A binder to this site on a Streptomyces phosphopantetheine-binding protein faced a mixed chemical problem. Hydrophobic side chains on helices and loops lay among serines and acidic residues, so covering the nonpolar surface also meant taking water away from polar groups.

The target sequence was: MYETLSRLLVQEFGISSDLVHPQSTARALEMDSLSLAELTVMITERTGLRFDEGGVTLDSTLEDIATHFVPSGEGTSPHGDSMPSVLE

The starting antibody Fv was: VH: EVQLVESGGGLVQPGRSLRLSCTASGFTSTIIIISWVRQAPGKGLEWVAEILYKGNFIHTEYAESVKGRFTISRDDSKSIVYLQMNSLRTEDTALYYCTRSIYENAPGSGRNYIAMDVWGKGTTVTVSS VL: DIQMTQSPSSVSASVGDRVTITCRASQSISSFLNWYQQKPGKAPKLLIYAASKLQSGVPSRFSGSGSGTDFTLTISSLQPEDFASYFCQQTNNPPWTFGGGTKVEME

Predicted complex (target, then binder):
């Protein structure tokens, strides 16, 4: 998953590959809440995985963010609205 | 064609509450960005609040002048965005616009250009003692 | 908060004039700046985004320039329908602040 996330950041956002490492934060890459939302949409649409927003912020590392893409159809979160905390 | 229709404005006393609605239609983007912008009589534009969403992915932002008093939210089933306005003050008197923003990536960065390309006609809120 | 200062607050001009409106940010906003037009009794209309990108359907007599803190909206040859108020807006950091506006009125 990290490899897919890394490739999309370079290819779709044009972020320098020199800046993209597993320990990089989304904020250090100058991403905002919209950019993170766009990235999660690209991954979920291409892979069929879902994004579990719990605990993810712009200060999360790319490696940690990658762990939040999980198989679809597993016990979907009982909270229908997960998410203001992920982006603030 | 994207269309936005505001409703719920009116005359209220200070300290009271009012809920504005923005009914939206015609969206084609997967991420929706809706803001409220207000304009006091004879004055300029003031951004009030924003909701960014896709499915259950939700992000909100507020102007400092309304934080803690106003809440922006949506109704999934009705394509409606709300602005709940509590503890209203006379300085909240304005024409309230609902807006939709478009976005595109700023090349070479993790950022986006964002702009309000669709505006409703507005709904008037008057807070008078 | 990033403060946006527009000048002049008003300008009197004639049809055919070149009109220049400026907007200054209290800190660098790169190119994260929009321009809007508002006619009396109407909602604002997006003219320019990303400092210099013309919105679809906006006449080519409108142009924007600048980066960092100093930005300019230019109307190359003022038309009767261009008498209106103009607002800049920064989108670098929330809150998404607007300038105070510039009223372009008939001389």
């Amino acid at each position: 998953m990290y490899e897919t996330l890394s490739r999309l950041l370079v290819q779709e956002f044009g972020i320098s590959s020199d800046l993209v490492h597993p320990q990089s934060t989304a904020r250090a890459l100058e991403m905002d809440s919209l950019s993170l939302a766009e990235l999660t949409v690209m991954i979920t649409e291409r892979t069929g995985l879902r994004f579990d927003e719990g605990g993810v912020t712009l200060d999360s590392t790319l490696e940690d963010i990658a762990t939040h893409f999980v198989p679809s159809g597993e016990g979907t979160s009982p909270h229908g609205d997960s998410m203001p905390s992920v982006l603030e | 064609e994207v269309q936005l229709v505001e409703s719920g404005g009116g005359l209220v006393q200070p300290g009271r509450s009012l809920r504005l609605s923005c009914t939206a239609s015609g969206f084609t983007s997967t991420i929706i960005i809706i803001s409220w912008v207000r304009q006091a009589p004879g004055k300029g534009l003031e951004w009030v609040a924003e909701i960014l969403y896709k499915g259950n992915f939700i992000h909100t932002e507020y102007a400092e002048s309304v934080k803690g008093r106003f809440t922006i939210s949506r109704d999934d089933s009705k394509s409606i965005v709300y602005l709940q306005m509590n503890s209203l003050r006379t300085e909240d008197t304005a024409l309230y616009y609902c807006t939709r923003s478009i976005y595109e990536n700023a090349p070479g960065s993790g950022r986006n250009y964002i702009a309000m390309d669709v505006w409703g006609k507005g709904t008037t809120v008057t807070v008078s003692s | 908060d990033i403060q946006m200062t527009q000048s002049p607050s008003s300008v009197s001009a004639s049809v055919g004039d070149r009109v220049t409106i400026t907007c200054r940010a209290s800190q660098s906003i790169s190119s994260f700046l929009n321009w809007y037009q508002q006619k009396p009794g109407k909602a604002p209309k997006l003219l320019i985004y990303a400092a210099s990108k013309l919105q679809s359907g906006v006449p080519s007599r409108f142009s924007g320039s600048g980066s960092g803190t100093d930005f300019t909206l230019t109307i190359s040859s003022l038309q009767p329908e261009d008498f209106a108020s103009y607002f800049c807006q920064q989108t670098n950091n929330p809150p998404w602040t607007f300038g105070g506006g510039t009223k372009v009125e008939m001389e």

Residues were numbered sequentially along each chain. All structures and changes in binding were computed, and none was checked by experiment.

At the start, the heavy chain made the contacts through its three complementarity-determining regions (CDRs). Heavy Ile31, Ile33, Leu52, Tyr103, Asn112 and Ile114 gathered around target Leu34. Each round edited the best design so far, called the parent.

Round 1 changed heavy glycine 110 to alanine, and the modelled interface improved. This CDR-H3 residue kept its backbone hydrogen bond to target Ser35 and now also touched target Met31, while the pose shifted and heavy Phe57 left target Glu53. The added methyl probably covered a little more nonpolar surface. The variant became the parent.

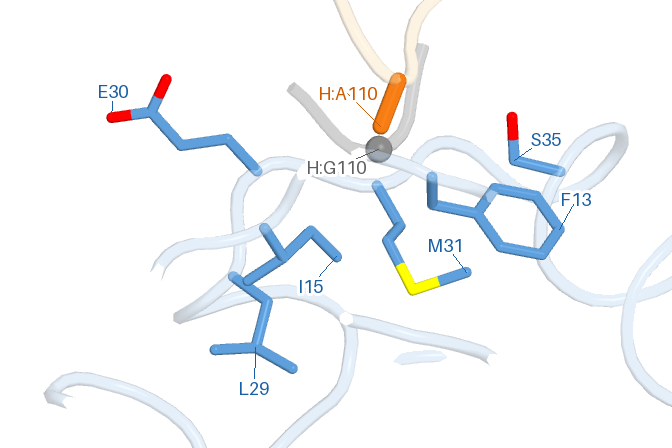
Heavy glycine 110 to alanine near target Met31 and Ser35, with the old side chain gray, the new one orange and target residues blue. Each close-up shows one of several predicted models, with close polar atoms joined by dashes; some don't hold up in repeat predictions, and the text doesn't count them.

In round 2, heavy asparagine 112 to isoleucine made the modelled interface deteriorate sharply. In the parent, this CDR-H3 asparagine hydrogen-bonded to target Asp32 and Ser35, and its backbone also bonded to Asp32. Isoleucine lay against target Leu34, Ser35 and Glu38 in a shifted pose, with none of those bonds. Covering polar groups without supplying partners probably cost more than new contacts elsewhere repaid.

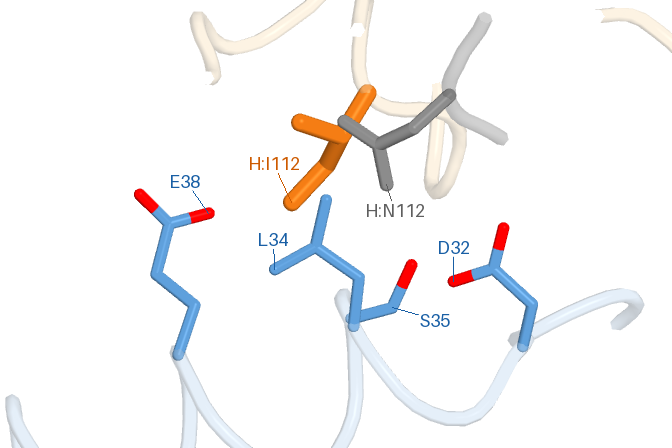
Heavy asparagine 112 to isoleucine, with target Asp32, Leu34, Ser35 and Glu38.

Round 3 tried heavy asparagine 112 to leucine, and the modelled interface deteriorated. Leucine touched target Leu34 and Ser35, but the hydrogen bonds again disappeared. The altered pose also brought heavy Glu61 near the like charge of target Glu88. Losses with two differently shaped hydrocarbons suggested that the position needed polar atoms.

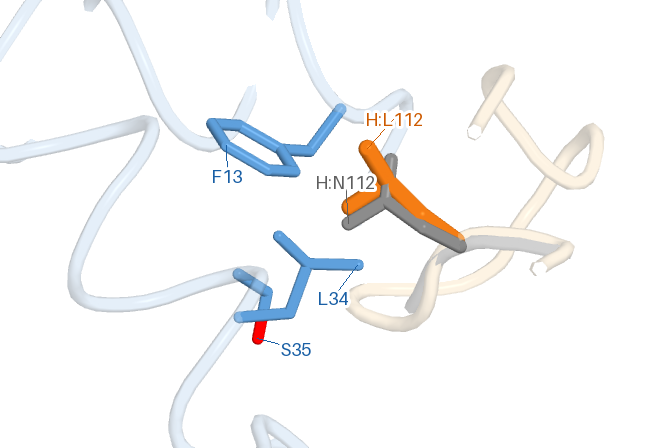
Heavy asparagine 112 to leucine near target Phe13, Leu34 and Ser35, with the old binder laid onto the new pose.

Round 4 combined heavy phenylalanine 57 to isoleucine with heavy alanine 110 to lysine; the modelled interface deteriorated. In CDR-H2, the ring had covered target Leu36, Ala37, Thr40 and Phe51, whereas isoleucine reached Thr40, Val41 and Phe51. Lysine only grazed target Phe13 and Ser35, giving up the Met31 contact and the backbone bond. The pose moved, and heavy His59 lost its hydrogen bond to target Ser33. Either edit could have been responsible.

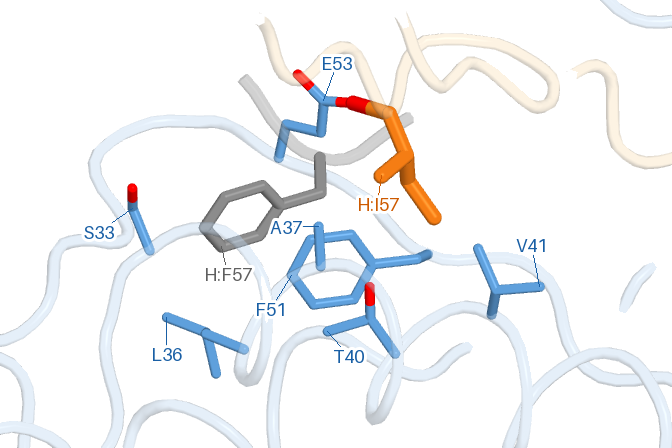
Heavy phenylalanine 57 to isoleucine, with target Leu36, Ala37, Thr40, Val41 and Phe51.

With heavy glycine 26 to proline and heavy leucine 52 to aspartate in round 5, the modelled interface deteriorated. Position 26, in CDR-H1, had no lasting target contact in either form. In CDR-H2, leucine had rested on target Ser33 and Leu34. Aspartate still touched Leu34 and bonded to Ser33, but heavy His59 lost its own bond to that serine. Trading bonds may not have paid for burying a charge, although the proline's share was unknown.

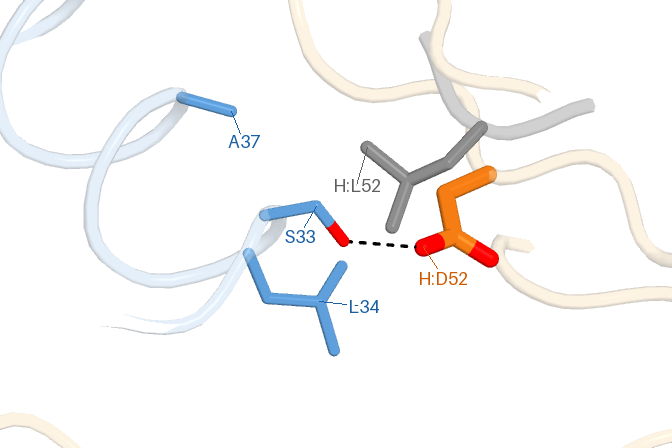
Heavy leucine 52 to aspartate, with target Ser33, Leu34 and Ala37.

Round 6 changed heavy asparagine 112 to histidine, which improved the modelled interface. Histidine preserved the backbone and side-chain bonds to target Asp32, exchanged the bond to Ser35 for one to Glu38, and lay against Leu34 and Ser35. Its two ring nitrogens plausibly let it span the target's carboxylates, as neither isoleucine nor leucine could. The new parent carried heavy Ala110 and His112.

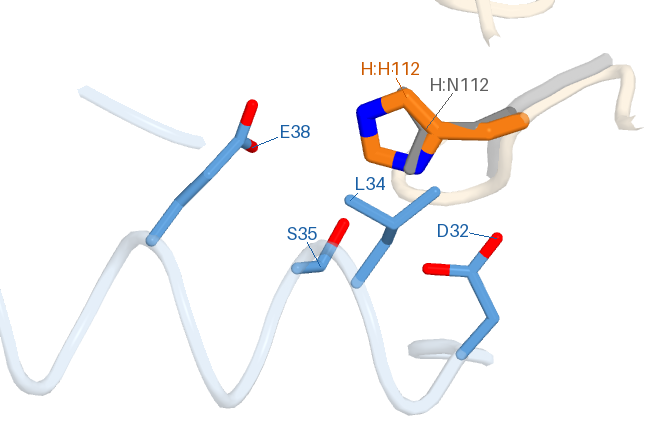
Heavy asparagine 112 to histidine, with target Asp32, Leu34, Ser35 and Glu38.

Heavy alanine 110 to leucine followed in round 7, and the modelled interface deteriorated. Alanine by now touched target Ile15 and Met31. Leucine kept both, retained the backbone bond to target Ser35 and added Phe13, so the contacts did not explain the loss. Perhaps the space suited a methyl group but was tight for anything larger.

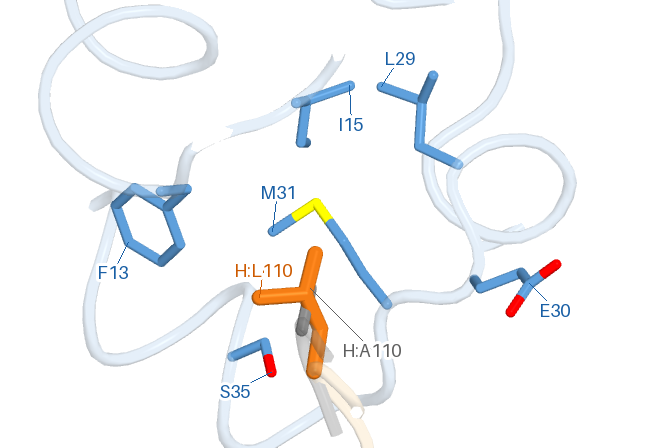
Heavy alanine 110 to leucine, with target Phe13, Ile15, Met31 and Ser35.

When round 8 changed heavy arginine 111 to tyrosine, the modelled interface deteriorated. This CDR-H3 arginine had rested against target Asp32, while tyrosine spread across Glu30, Met31 and Asp32 as the pose shifted. Although arginine had formed no salt bridge, its positive charge may have served this acidic loop better than broader contact did.

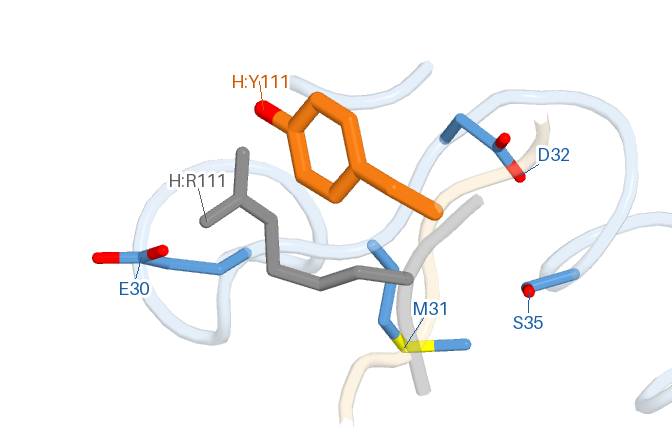
Heavy arginine 111 to tyrosine, with target Glu30, Met31 and Asp32.

Round 9 paired heavy threonine 30 to serine with heavy tyrosine 103 to aspartate, and together they made the modelled interface deteriorate. Neither residue at position 30, in CDR-H1, held steady contact with the target. In CDR-H3, aspartate touched target Leu34 as tyrosine had, but placed a negative charge near target Glu38. Repulsion was a plausible cause, though this round alone could not separate the edits.

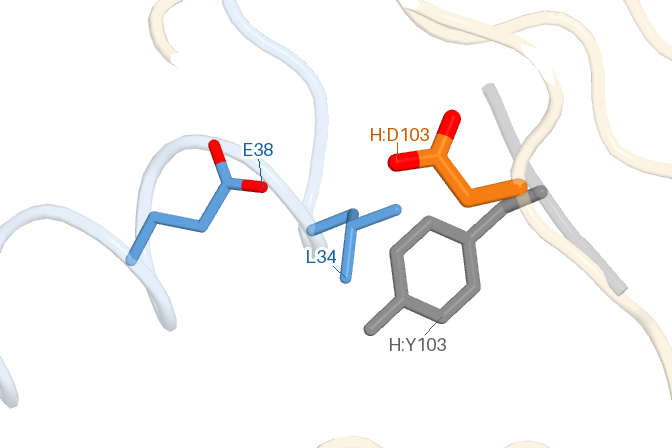
Heavy tyrosine 103 to aspartate, with target Leu34 and Glu38.

The edit in round 10 was heavy isoleucine 33 to tryptophan. The modelled interface deteriorated. Both side chains met target Leu34 from CDR-H1, so the large indole gained no new partner. The pose moved, possibly because the other heavy residues around that leucine left little spare room.

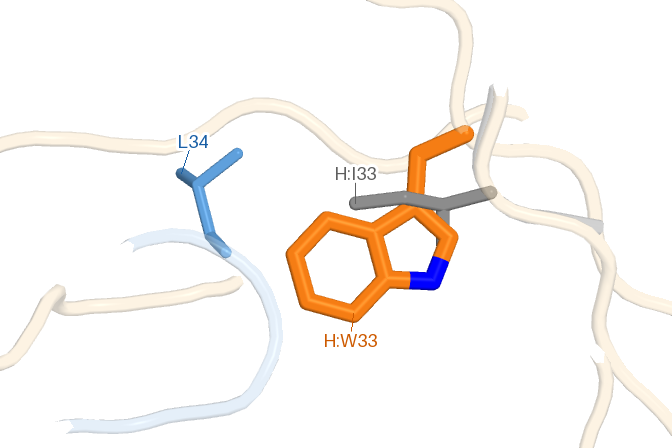
Heavy isoleucine 33 to tryptophan, with target Leu34.

In round 11, heavy asparagine 56 to leucine caused the modelled interface to deteriorate. The CDR-H2 amide had hydrogen-bonded to the backbone of target Phe51. A leucine side chain could make no such bond and, in a changed pose, merely brushed target Ser85. The asparagine had probably helped anchor this edge of the interface.

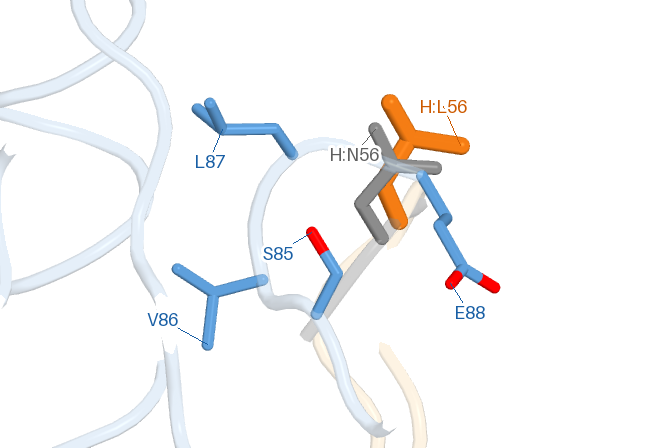
Heavy asparagine 56 to leucine near target Ser85 through Glu88, with the old binder laid onto the new pose.

Round 12 tested heavy threonine 30 to serine alone, leaving the modelled interface about as good as before. The pose shifted, but neither side chain engaged the target consistently, and the parent was kept. This neutral result pointed to heavy Asp103 as the source of the loss in round 9.

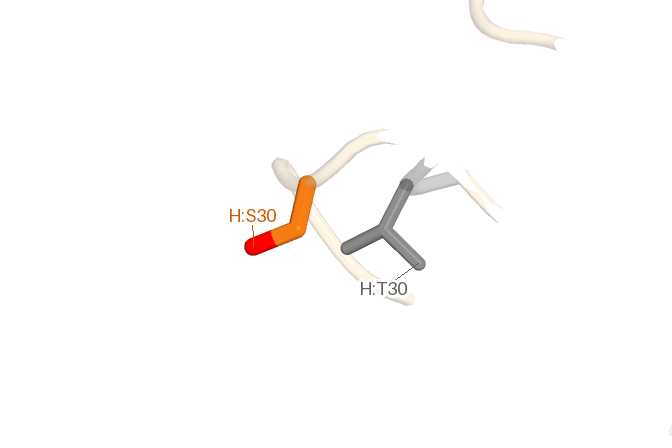
Heavy threonine 30 to serine, with no target residue close enough to be drawn.

Round 13 changed heavy arginine 111 to phenylalanine, and the modelled interface deteriorated. Like tyrosine, phenylalanine extended the contact from target Asp32 to Glu30 and Met31. Since the ring fared worse with or without a hydroxyl, the missing positive charge remained a reasonable explanation.

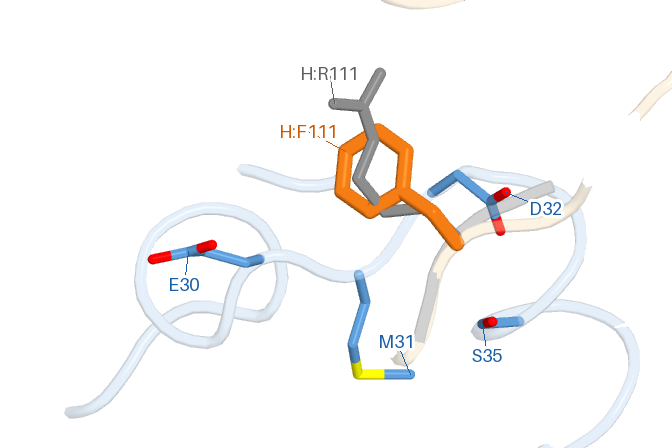
Heavy arginine 111 to phenylalanine, with target Glu30, Met31 and Asp32.

After round 14 changed heavy lysine 54 to threonine and heavy phenylalanine 57 to valine, the modelled interface deteriorated. Both CDR-H2 side chains became shorter, and the pose shifted. Threonine scarcely reached target Val41, where lysine had rested. Valine kept target Ala37 but lost Leu36, Thr40 and Phe51. Reduced nonpolar coverage was the likely cost, though neither edit was tested alone.

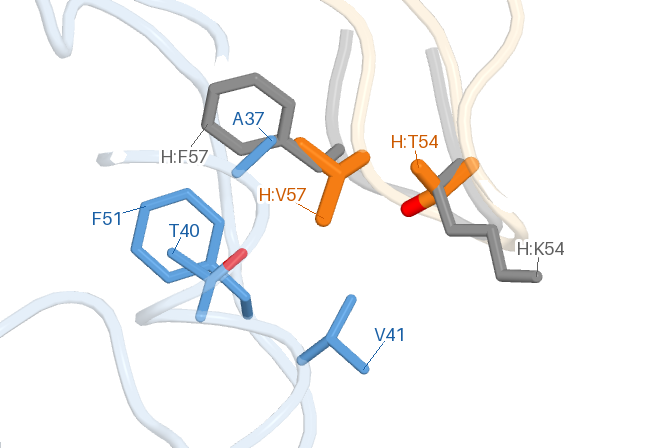
Heavy lysine 54 to threonine and phenylalanine 57 to valine near target Ala37, Thr40, Val41 and Phe51, with the old binder laid onto the new pose.

Round 15 joined heavy glycine 26 to serine with heavy asparagine 105 to arginine, and the modelled interface improved. Neither original residue had a stable target contact in the parent, and serine gained none. In a shifted pose, the CDR-H3 arginine formed a salt bridge with target Glu38, bonded to the backbone of Glu12 and lay against Phe13. These contacts made arginine the likelier contributor, but its effect was not isolated. Both edits were kept.

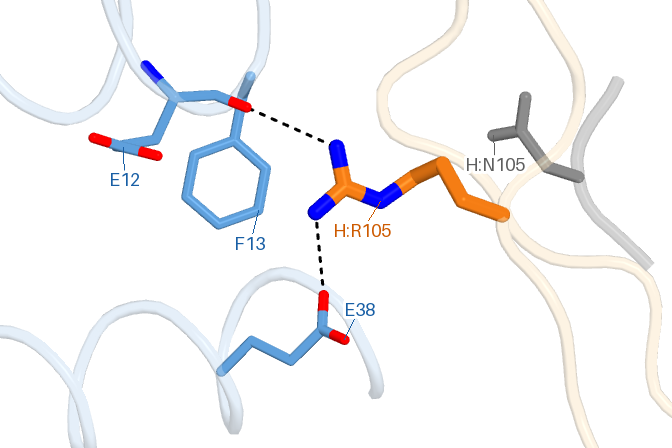
Heavy asparagine 105 to arginine, with target Glu12, Phe13 and Glu38.

The best design overall carried heavy Ser26, Arg105, Ala110 and His112. Its interface was modelled with confidence and was predicted to be greatly improved over the start.

Its sequence was: VH: EVQLVESGGGLVQPGRSLRLSCTASSFTSTIIIISWVRQAPGKGLEWVAEILYKGNFIHTEYAESVKGRFTISRDDSKSIVYLQMNSLRTEDTALYYCTRSIYERAPGSARHYIAMDVWGKGTTVTVSS VL: DIQMTQSPSSVSASVGDRVTITCRASQSISSFLNWYQQKPGKAPKLLIYAASKLQSGVPSRFSGSGSGTDFTLTISSLQPEDFASYFCQQTNNPPWTFGGGTKVEME

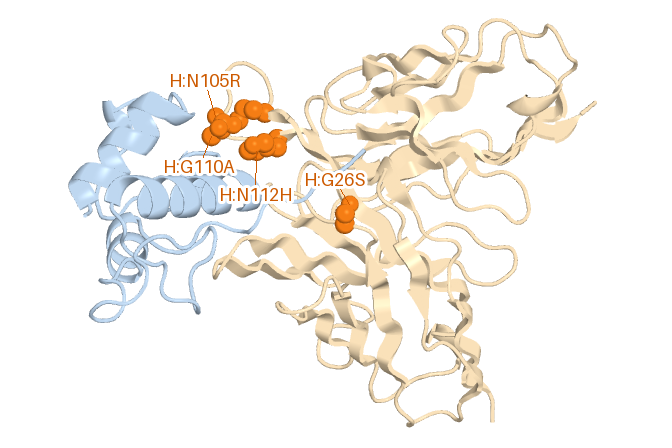
The whole final complex, with the target pale blue, the binder pale orange and side chains that differ from the start as orange spheres.

The predictions favored a nonpolar collar around target Leu34, built from heavy Ile31, Ile33, Leu52, Tyr103 and Ile114. Beside it, the preferred designs kept the aromatic heavy Phe57 and the long Lys54 against the target helix, with heavy Asn56 and His59 bonding to the target's Phe51 backbone and Ser33, respectively. In CDR-H3, the models favored a small alanine at heavy position 110 and a hydrogen-bonding histidine at 112, between target Asp32 and Glu38. They also favored arginine near the target's acids, at heavy 111 and probably 105.

The predictions argued against hydrocarbon side chains at heavy 56 and 112, extra bulk at 33 and 110, aromatic rings at 111 and negative charge at 103. Less certainly, because the edits came in pairs, they disfavored aspartate at heavy 52 and shorter side chains at 54 and 57.